Side-chain preferences of a minibinder against a bacterial ubiquitin-like domain

The target is a ubiquitin-like domain-containing protein from Alphaproteobacteria, possibly represented here by a single domain. Its sequence is: MAKQTLNVTVTYPAAGKPFQDKDAVPTETLASLKARVLTKFGLNEGEESGNLITYVLFKGKERLEDLSVTLQILAGDAGALSLKLSQQIVQGA

The site consists mainly of β-strands and their neighbouring loops. A 92-residue minibinder meets it with helices 3 and 4, and starts from this sequence: SSSSDEEAEAIIEKLKKYMSPKKVKFIQQQLKEAKGLPKKQQQKHYNKFLQTLNKLKERAQKQKGGGQNEELIDLIDMLMALLLKIIKKILS

In silico complex, binder last:
């Protein structure tokens, strides 16, 4: 049985180079991918310098809200998945 | 002046393709306005500017039409990341 994988690219403009995983597991959750991407880019969520910072992923123009979905669901019939990471500042004290 | 100032100016030059001269001037003033202030006041100023940039980015992310908004969003993300580095240096 041939192993099914996805070619995943996640771009973050401030990082200079994209995150790339040519052999991503289709059953991986978006939450797991996000964690790997943040680690690769050296990014942390939480309070930093008086701001509450989160990172969100987009597929095209769609903000991805449900982190429990699998990469296969996001990719559909394609063998590749391209996402963009964006920083969000939550107004915090 | 620091290399962070040079990086910010490079981003602003590219932003001129997507923003009116008034908006570009506002952004330039925000970057320069705090330089004579105590560190806590600089931090407060740059945090407010970050929030403004975040709102601009969210607006661009919600607009119809694709390609021009993508470069604008990228440039705003780069400027926001640079500002966080500046704030971190102020606090360190």
């Amino acid at each position: 049985m041939a192993k099914q994988t996805l070619n995943v690219t996640v771009t973050y403009p401030a990082a200079g180079k994209p995150f790339q995983d040519k052999d991503a597991v289709p059953t991986e959750t978006l939450a797991s991918l996000k964690a790997r991407v943040l680690t690769k880019f050296g990014l942390n969520e939480g309070e930093e310098s008086g701001n509450l910072i989160t990172y969100v992923l987009f597929k095209g123009k769609e903000r991805l809200e449900d982190l429990s979905v699998t990469l296969q669901i996001l990719a559909g019939d394609a063998g590749a998945l391209s996402l963009k990471l964006s920083q969000q500042i939550v107004q915090g004290a | 002046s620091s290399s962070s100032d040079e990086e910010a100016e490079a981003i602003i030059e590219k932003l001129k393709k997507y923003m009116s001269p008034k908006k570009v001037k506002f952004i330039q003033q925000q970057l320069k306005e705090a330089k004579g202030l105590p560190k806590k006041q600089q931090q407060k100023h740059y945090n407010k500017f970050l929030q403004t940039l975040n709102k601009l980015k969210e607006r661009a992310q919600k607009q119809k039409g694709g390609g021009q908004n993508e470069e604008l969003i990228d440039l705003i993300d780069m400027l926001m990341a640079l500002l966080l580095k500046i704030i971190k240096k102020i606090l360190s």

On the target, the strand from Lys84 to Gln91 offers polar side chains, backbone hydrogen-bonding groups and the nonpolar Ile89. Nearby lie the Tyr12–Ala14 loop and the stretch from Glu48 to Ile53. All structures and effects described here are predictions of a structural model, plausible but untested by experiment. Each mutant is compared with its parent, the best design so far, and its swaps are carried forward only if it improves on that parent.

The first mutant, Glu70→Arg in binder helix 4, is predicted to bind worse. The glutamate lies at the edge of contact with target Lys84, and the mutant cannot be placed reliably. Repulsion between arginine and lysine is a plausible cause.

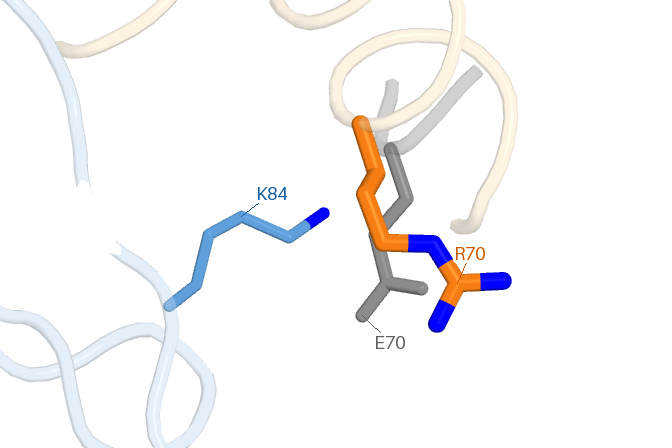
Glu70→Arg beside target Lys84, with the old side chain in gray, the new one in orange and the target in blue. These views use one predicted model apiece and draw its polar contacts as dashes; the discussion ignores those that don't recur across predictions.

Together, Lys57→Ala and Glu58→Asp in helix 3 and Lys88→Phe in helix 4 are predicted to be harmless, without being helpful. In the parent, Lys57 hydrogen-bonds to target Ser86 and the Gln87 backbone, Glu58 grazes target Gln88, and Lys88 forms a salt bridge with target Glu48. No replacement keeps a lasting contact, and the binder sits differently, so the contacts do not explain the even result.

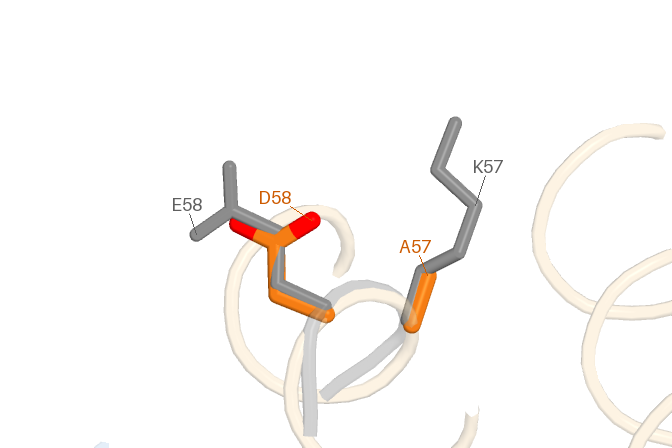
Lys57→Ala and Glu58→Asp, with the parent superimposed on the new pose.

Met78→Glu, in helix 4, is predicted to impair binding. Both side chains rest against target Pro13, so the cost probably lies in their chemistry: a carboxylate is a poorer partner than methionine for the nonpolar proline ring.

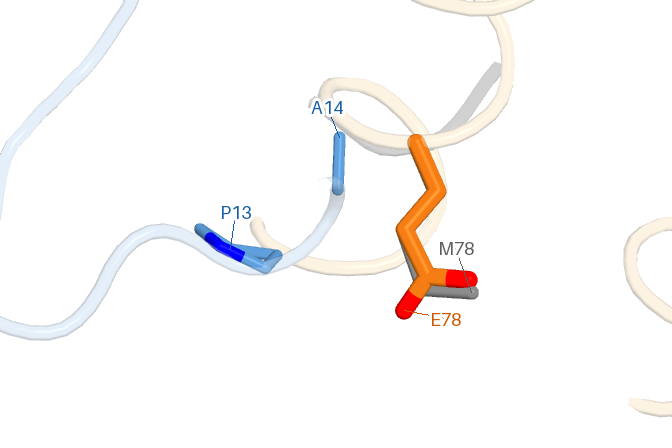
Met78→Glu near target Pro13 and Ala14.

Gln51→Tyr, in helix 3, leaves predicted binding about the same. A hydrogen bond to target Gln91 gives way to packing against the same residue, apparently an even exchange.

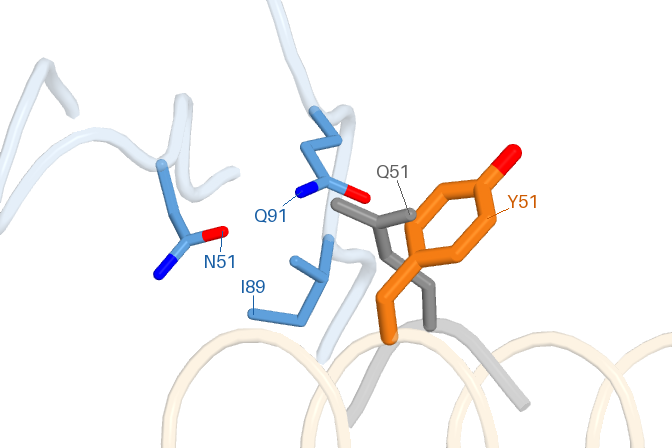
Gln51→Tyr with target Asn51, Ile89 and Gln91.

A mutant combining Asn47→Lys and Gln51→Asn in helix 3 with Met78→Glu is far less likely to bind, by the model. The parent's Asn47 hydrogen-bonds to target Asn51 and the Ser49 backbone, while the other two positions engage target Gln91 and Pro13. The mutant has no dependable bound arrangement. Glu78 is unfavourable alone, but any further damage cannot be divided between the other swaps.

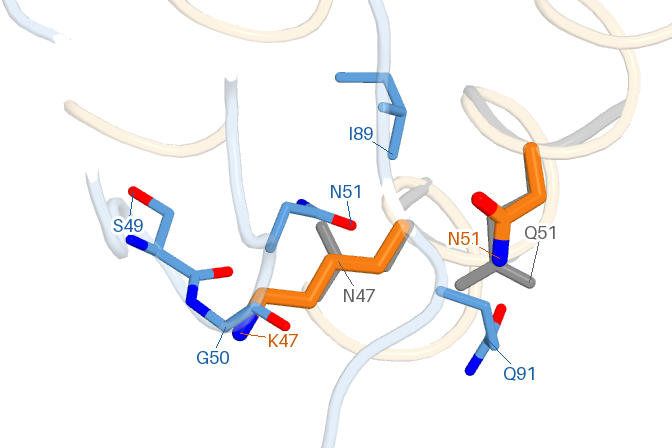
Asn47→Lys and Gln51→Asn, laid onto the parent's pose, near target Ser49, Asn51 and Gln91.

Asp77→Thr, in helix 4, is predicted to improve binding, and this mutant becomes the parent. Aspartate hydrogen-bonds to target Ser86, whereas threonine packs against target Tyr12 and Pro13 and bonds through its backbone to target Gln87. Binder Met80 also gains packing on Gln87, while binder Lys88 loses its salt bridge. A small, uncharged side chain bearing a methyl group seems to suit the two rings of this loop.

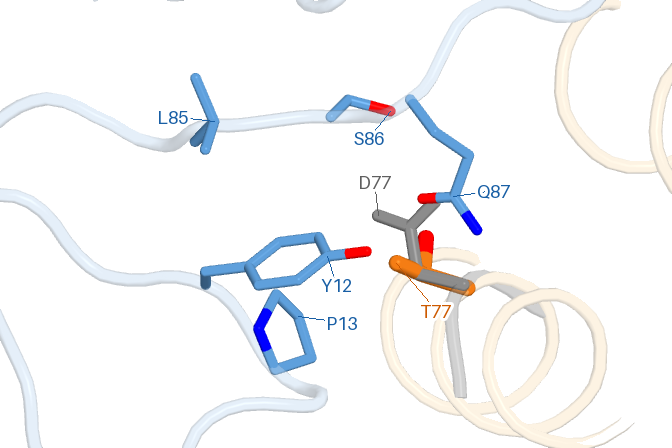
Asp77→Thr among target Tyr12, Pro13, Ser86 and Gln87.

Val24→Ile in helix 2, made with Asn47→Gln and Thr77→Gln, is predicted to be very harmful. Val24 has no regular contact with the target, but the other swaps alter the hydrogen-bonding residue near target Ser49 and the packing residue at Tyr12 and Pro13. No reliable complex emerges, and no single swap can be blamed.

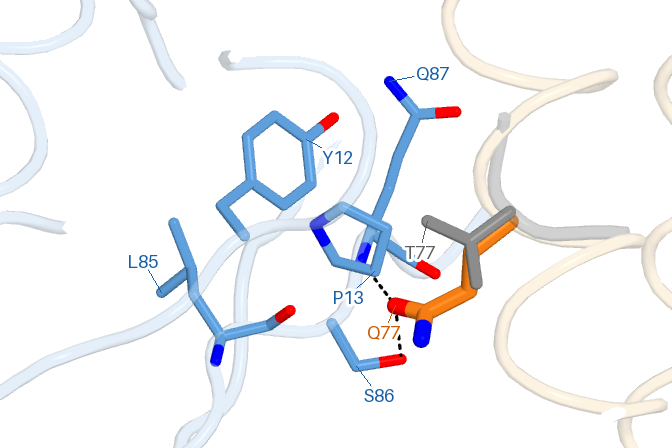
Thr77→Gln with target Tyr12, Pro13, Ser86 and Gln87.

With Ala81→Gln in helix 4, the binder is predicted to bind much worse. Alanine lightly touches target Tyr12, Ala14 and Gln87, and the mutant's placement is uncertain. The likely explanation is a space with room for a methyl group and little more, so even faint contacts can mark a demanding position.

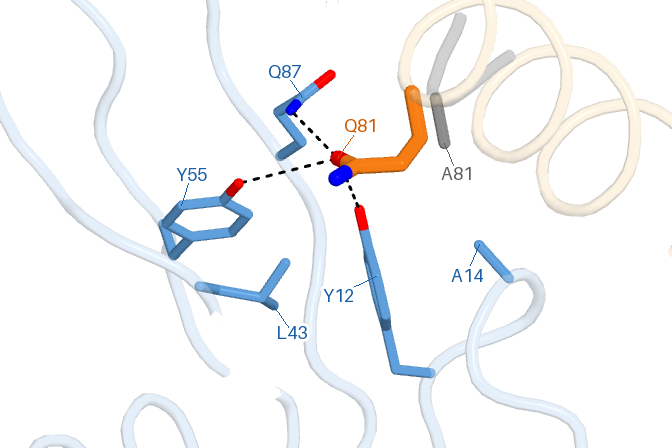
Ala81→Gln amid target Tyr12, Ala14, Tyr55 and Gln87.

Thr77→Glu makes the design less likely to bind, by the model. Glutamate still meets target Pro13, and both packs against and hydrogen-bonds to Ser86, but gives up Tyr12 and Gln87. Binder Lys57 and Gln61 lose their own bonds to Ser86, and binder Asn54 stops packing against target Ile89. The longer acid may compete with helix 3 for the serine.

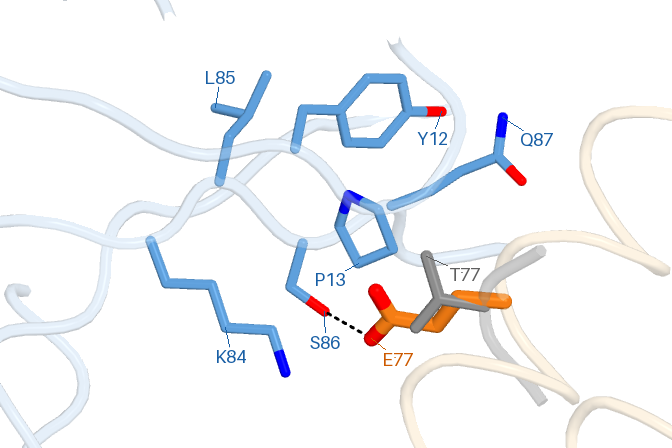
Thr77→Glu near target Tyr12, Pro13 and the Lys84–Gln87 stretch.

Lys57→Leu is predicted to be helpful and joins Thr77 in the parent. Leucine only brushes target Ser86 and Gln87, to which lysine hydrogen-bonds. Elsewhere, binder Gln43 gains a bond to the target Ser49 backbone and binder Gln61 one to target Gln88, although binder Leu50 loses packing on target Ile89. The benefit may come from a small adjustment of helix 3, or from no longer having to strip water from a charged group.

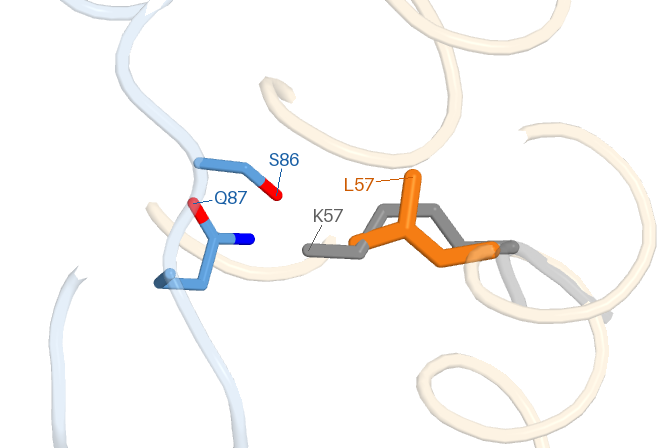
Lys57→Leu opposite target Ser86 and Gln87.

Near the end of helix 4, Leu91→Lys is predicted to impair binding severely. Leucine lies against target Ser49, while lysine merely skims Glu48 and Ser49, and binder Gln43 loses its bond to that serine's backbone. No salt bridge forms despite the nearby acid, so the lost packing appears to go uncompensated.

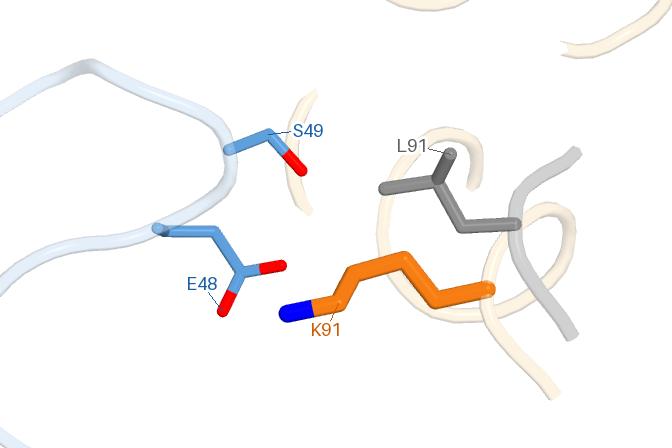
Leu91→Lys beside target Glu48 and Ser49.

The mutant carrying Glu58→His, Gln61→Phe and Glu70→Asp is predicted to bind far worse. In the parent, Gln61 of helix 3 packs against target Phe58 and hydrogen-bonds to Ser86 and Gln88. Binder Glu70 now pairs with target Lys84, and binder Glu58 grazes Gln88. The mutant adopts another pose in which none of the new residues holds a contact, and their separate effects are unknown.

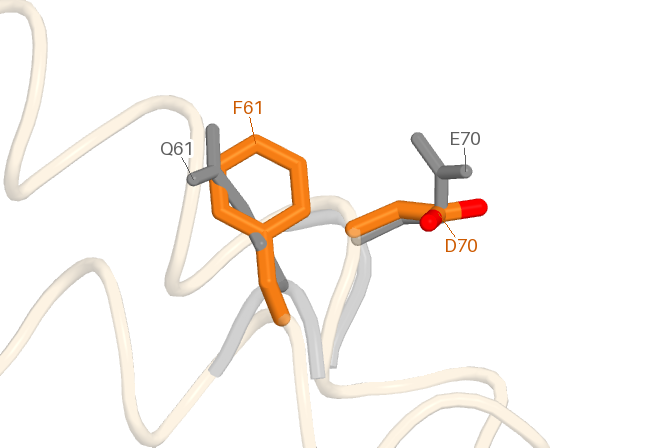
Gln61→Phe and Glu70→Asp, with the parent overlaid on the new pose.

Leu50→Gln, in helix 3, is predicted to be strongly harmful. Leucine makes only a glancing contact with target Asn51 in this parent; glutamine makes no stable one, and the binder is repositioned. So small a contact hardly explains the loss, though a nonpolar residue here may help to seat the helix.

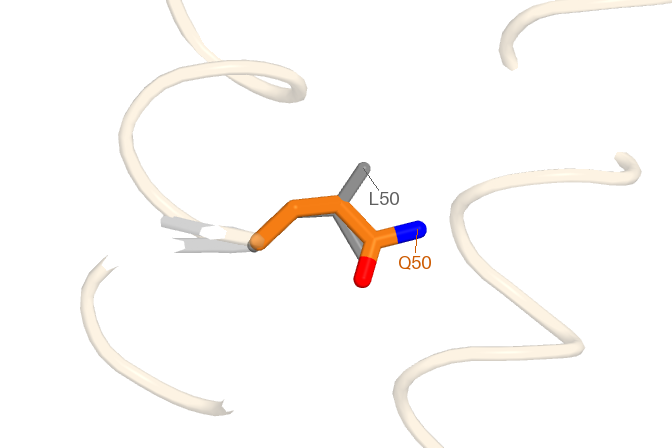
Leu50→Gln, with the parent aligned to the new pose.

Lys23→Asn in helix 2, together with Asn47→Ala and Gln51→Arg, is predicted to improve binding greatly, and all three swaps pass into the parent. Where Gln51 by now only packs against target Gln91, arginine extends across target Asn51, Val90 and Gln91 and hydrogen-bonds to that asparagine. Ala47 gives up the bond to target Ser49 but reaches target Asn51 through its backbone. Binder Gln43 now packs against Ser49 and bonds to its side chain instead of its backbone, and binder Leu50 returns to target Ile89. Against this, binder Gln61 loses its bond to Gln88, and binder Leu91 its packing on Ser49. Position 23 stays out of contact. Arginine's reach, perhaps eased by the smaller residue one turn away, is an attractive explanation, but no mutant isolates it.

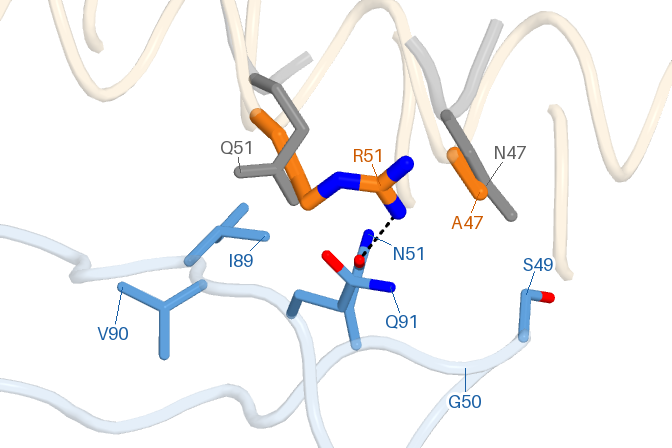
Gln51→Arg and Asn47→Ala with target Ser49, Asn51, Val90 and Gln91.

By the model, Leu57→Tyr, Asp74→Trp and Ala81→Thr jointly leave the design much less likely to bind. Asp74, in helix 4, packs against target Pro13 and forms a salt bridge with Lys84, while the other two residues touch the target lightly. The mutant finds no convincing pose. Every swap adds bulk and one removes a charge pair, so either crowding or the missing bridge could be responsible.

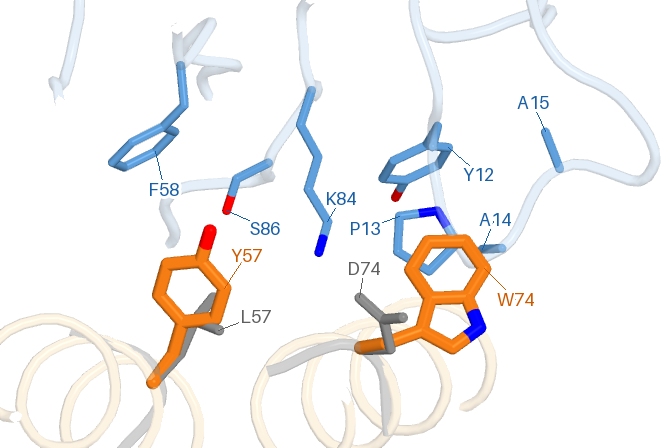
Asp74→Trp and Leu57→Tyr, placed on the parent's pose, near target Pro13, Phe58, Lys84 and Ser86.

Ala47→Gln, with Met80→Thr and Ile87→His in helix 4, is predicted to make little difference, and the parent stays. Gln47 adds a bond to the target Ser49 backbone, Thr80 keeps target Gln87 but loses Ile89, and His87 just reaches Ser49 where isoleucine packs against target Glu48. Binder Leu91 regains Ser49 as Gln43 releases it, and Arg51 loses packing on target Asn51. Gains and losses may cancel.

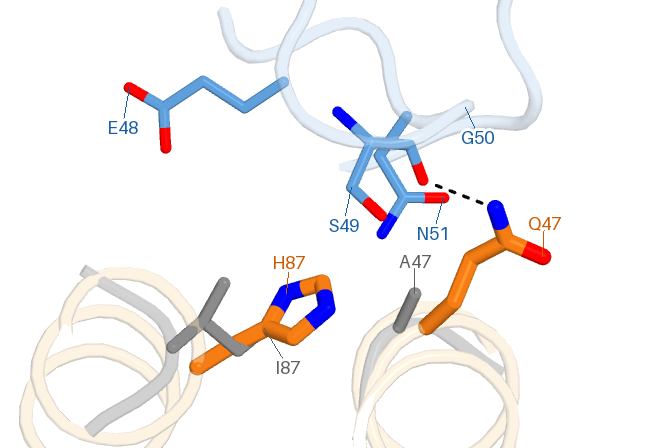
Ala47→Gln and Ile87→His along target Glu48 to Asn51.

Leu50→Arg is predicted to impair binding sharply. The parent's leucine packs against target Ile89, and with arginine no trustworthy complex is found. As with glutamine, a polar side chain seems ill suited to this position.

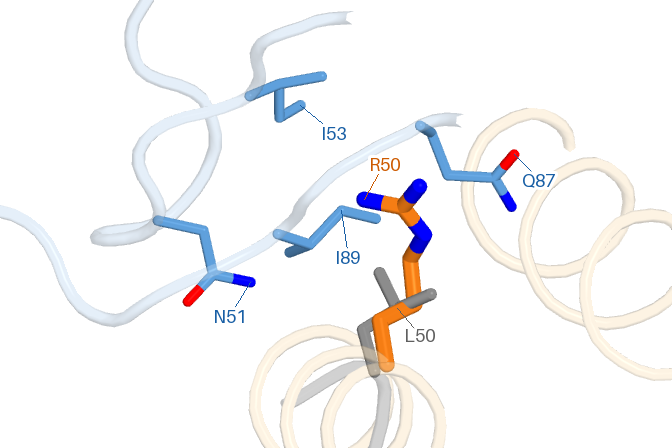
Leu50→Arg, laid onto the parent's pose, near target Asn51, Ile53, Gln87 and Ile89.

Asn54→Leu, in helix 3, gives a mutant predicted to bind far worse. Asparagine packs against target Gln88 and Ile89 and hydrogen-bonds to the Ile89 backbone; leucine holds no contact, and the pose changes. As the two are similar in size, the amide's bond to the strand is probably what matters.

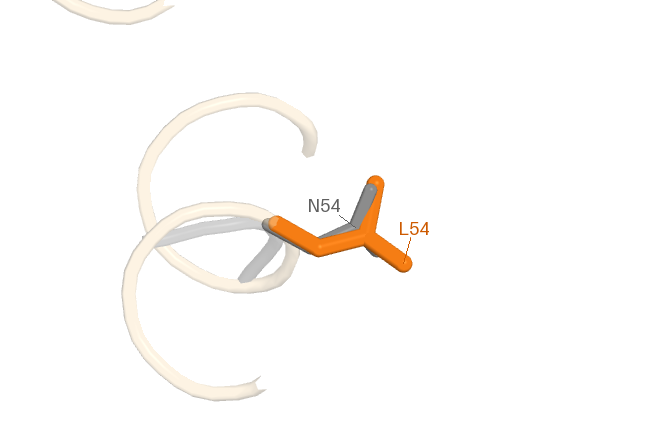
Asn54→Leu, with the parent superimposed on the new pose.

The best design overall carries Lys23→Asn, Asn47→Ala, Gln51→Arg, Lys57→Leu and Asp77→Thr. It is predicted to bind far better than the starting design, with a confidently modelled interface. Its sequence is: SSSSDEEAEAIIEKLKKYMSPKNVKFIQQQLKEAKGLPKKQQQKHYAKFLRTLNKLLERAQKQKGGGQNEELIDLITMLMALLLKIIKKILS

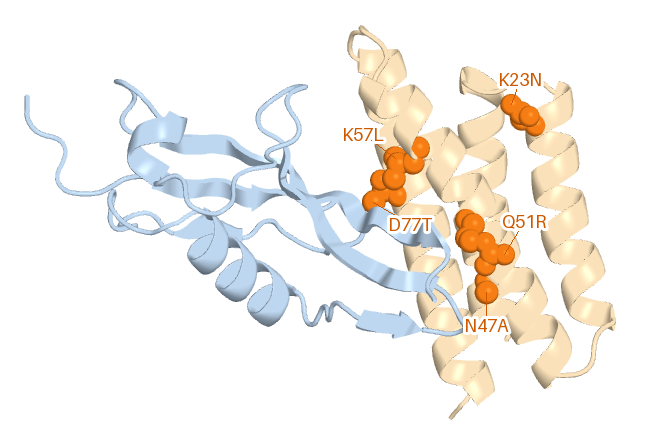
The final complex, with the target in pale blue, the binder in pale orange and the side chains that differ from the start as orange spheres.

The predictions favour a binder whose helix 3 follows the target's Ser86–Gln91 strand, with nonpolar Leu50 against Ile89, the amide of Asn54 bonded to the backbone, and Gln61 reaching Phe58 and Ser86. Leucine is preferred to lysine at binder position 57, and the long Arg51 and small Ala47 are favoured as part of a set with Asn23. On helix 4, the target's Tyr12–Ala14 loop is best met by compact Thr77, nonpolar Met78 and small Ala81. Binder Glu70 and Asp74 supply acids for target Lys84, with Glu70 also reaching Lys61, and binder Leu84, never varied, covers target Ile53 and Ile89.

Binder positions 47, 80 and 87 appear to allow some latitude, at least in combination. The predictions argue against polar or charged residues at 50, loss of the amide at 54, a positive charge at 70 or in place of Leu91, glutamate at 77 or 78, and added bulk at 81.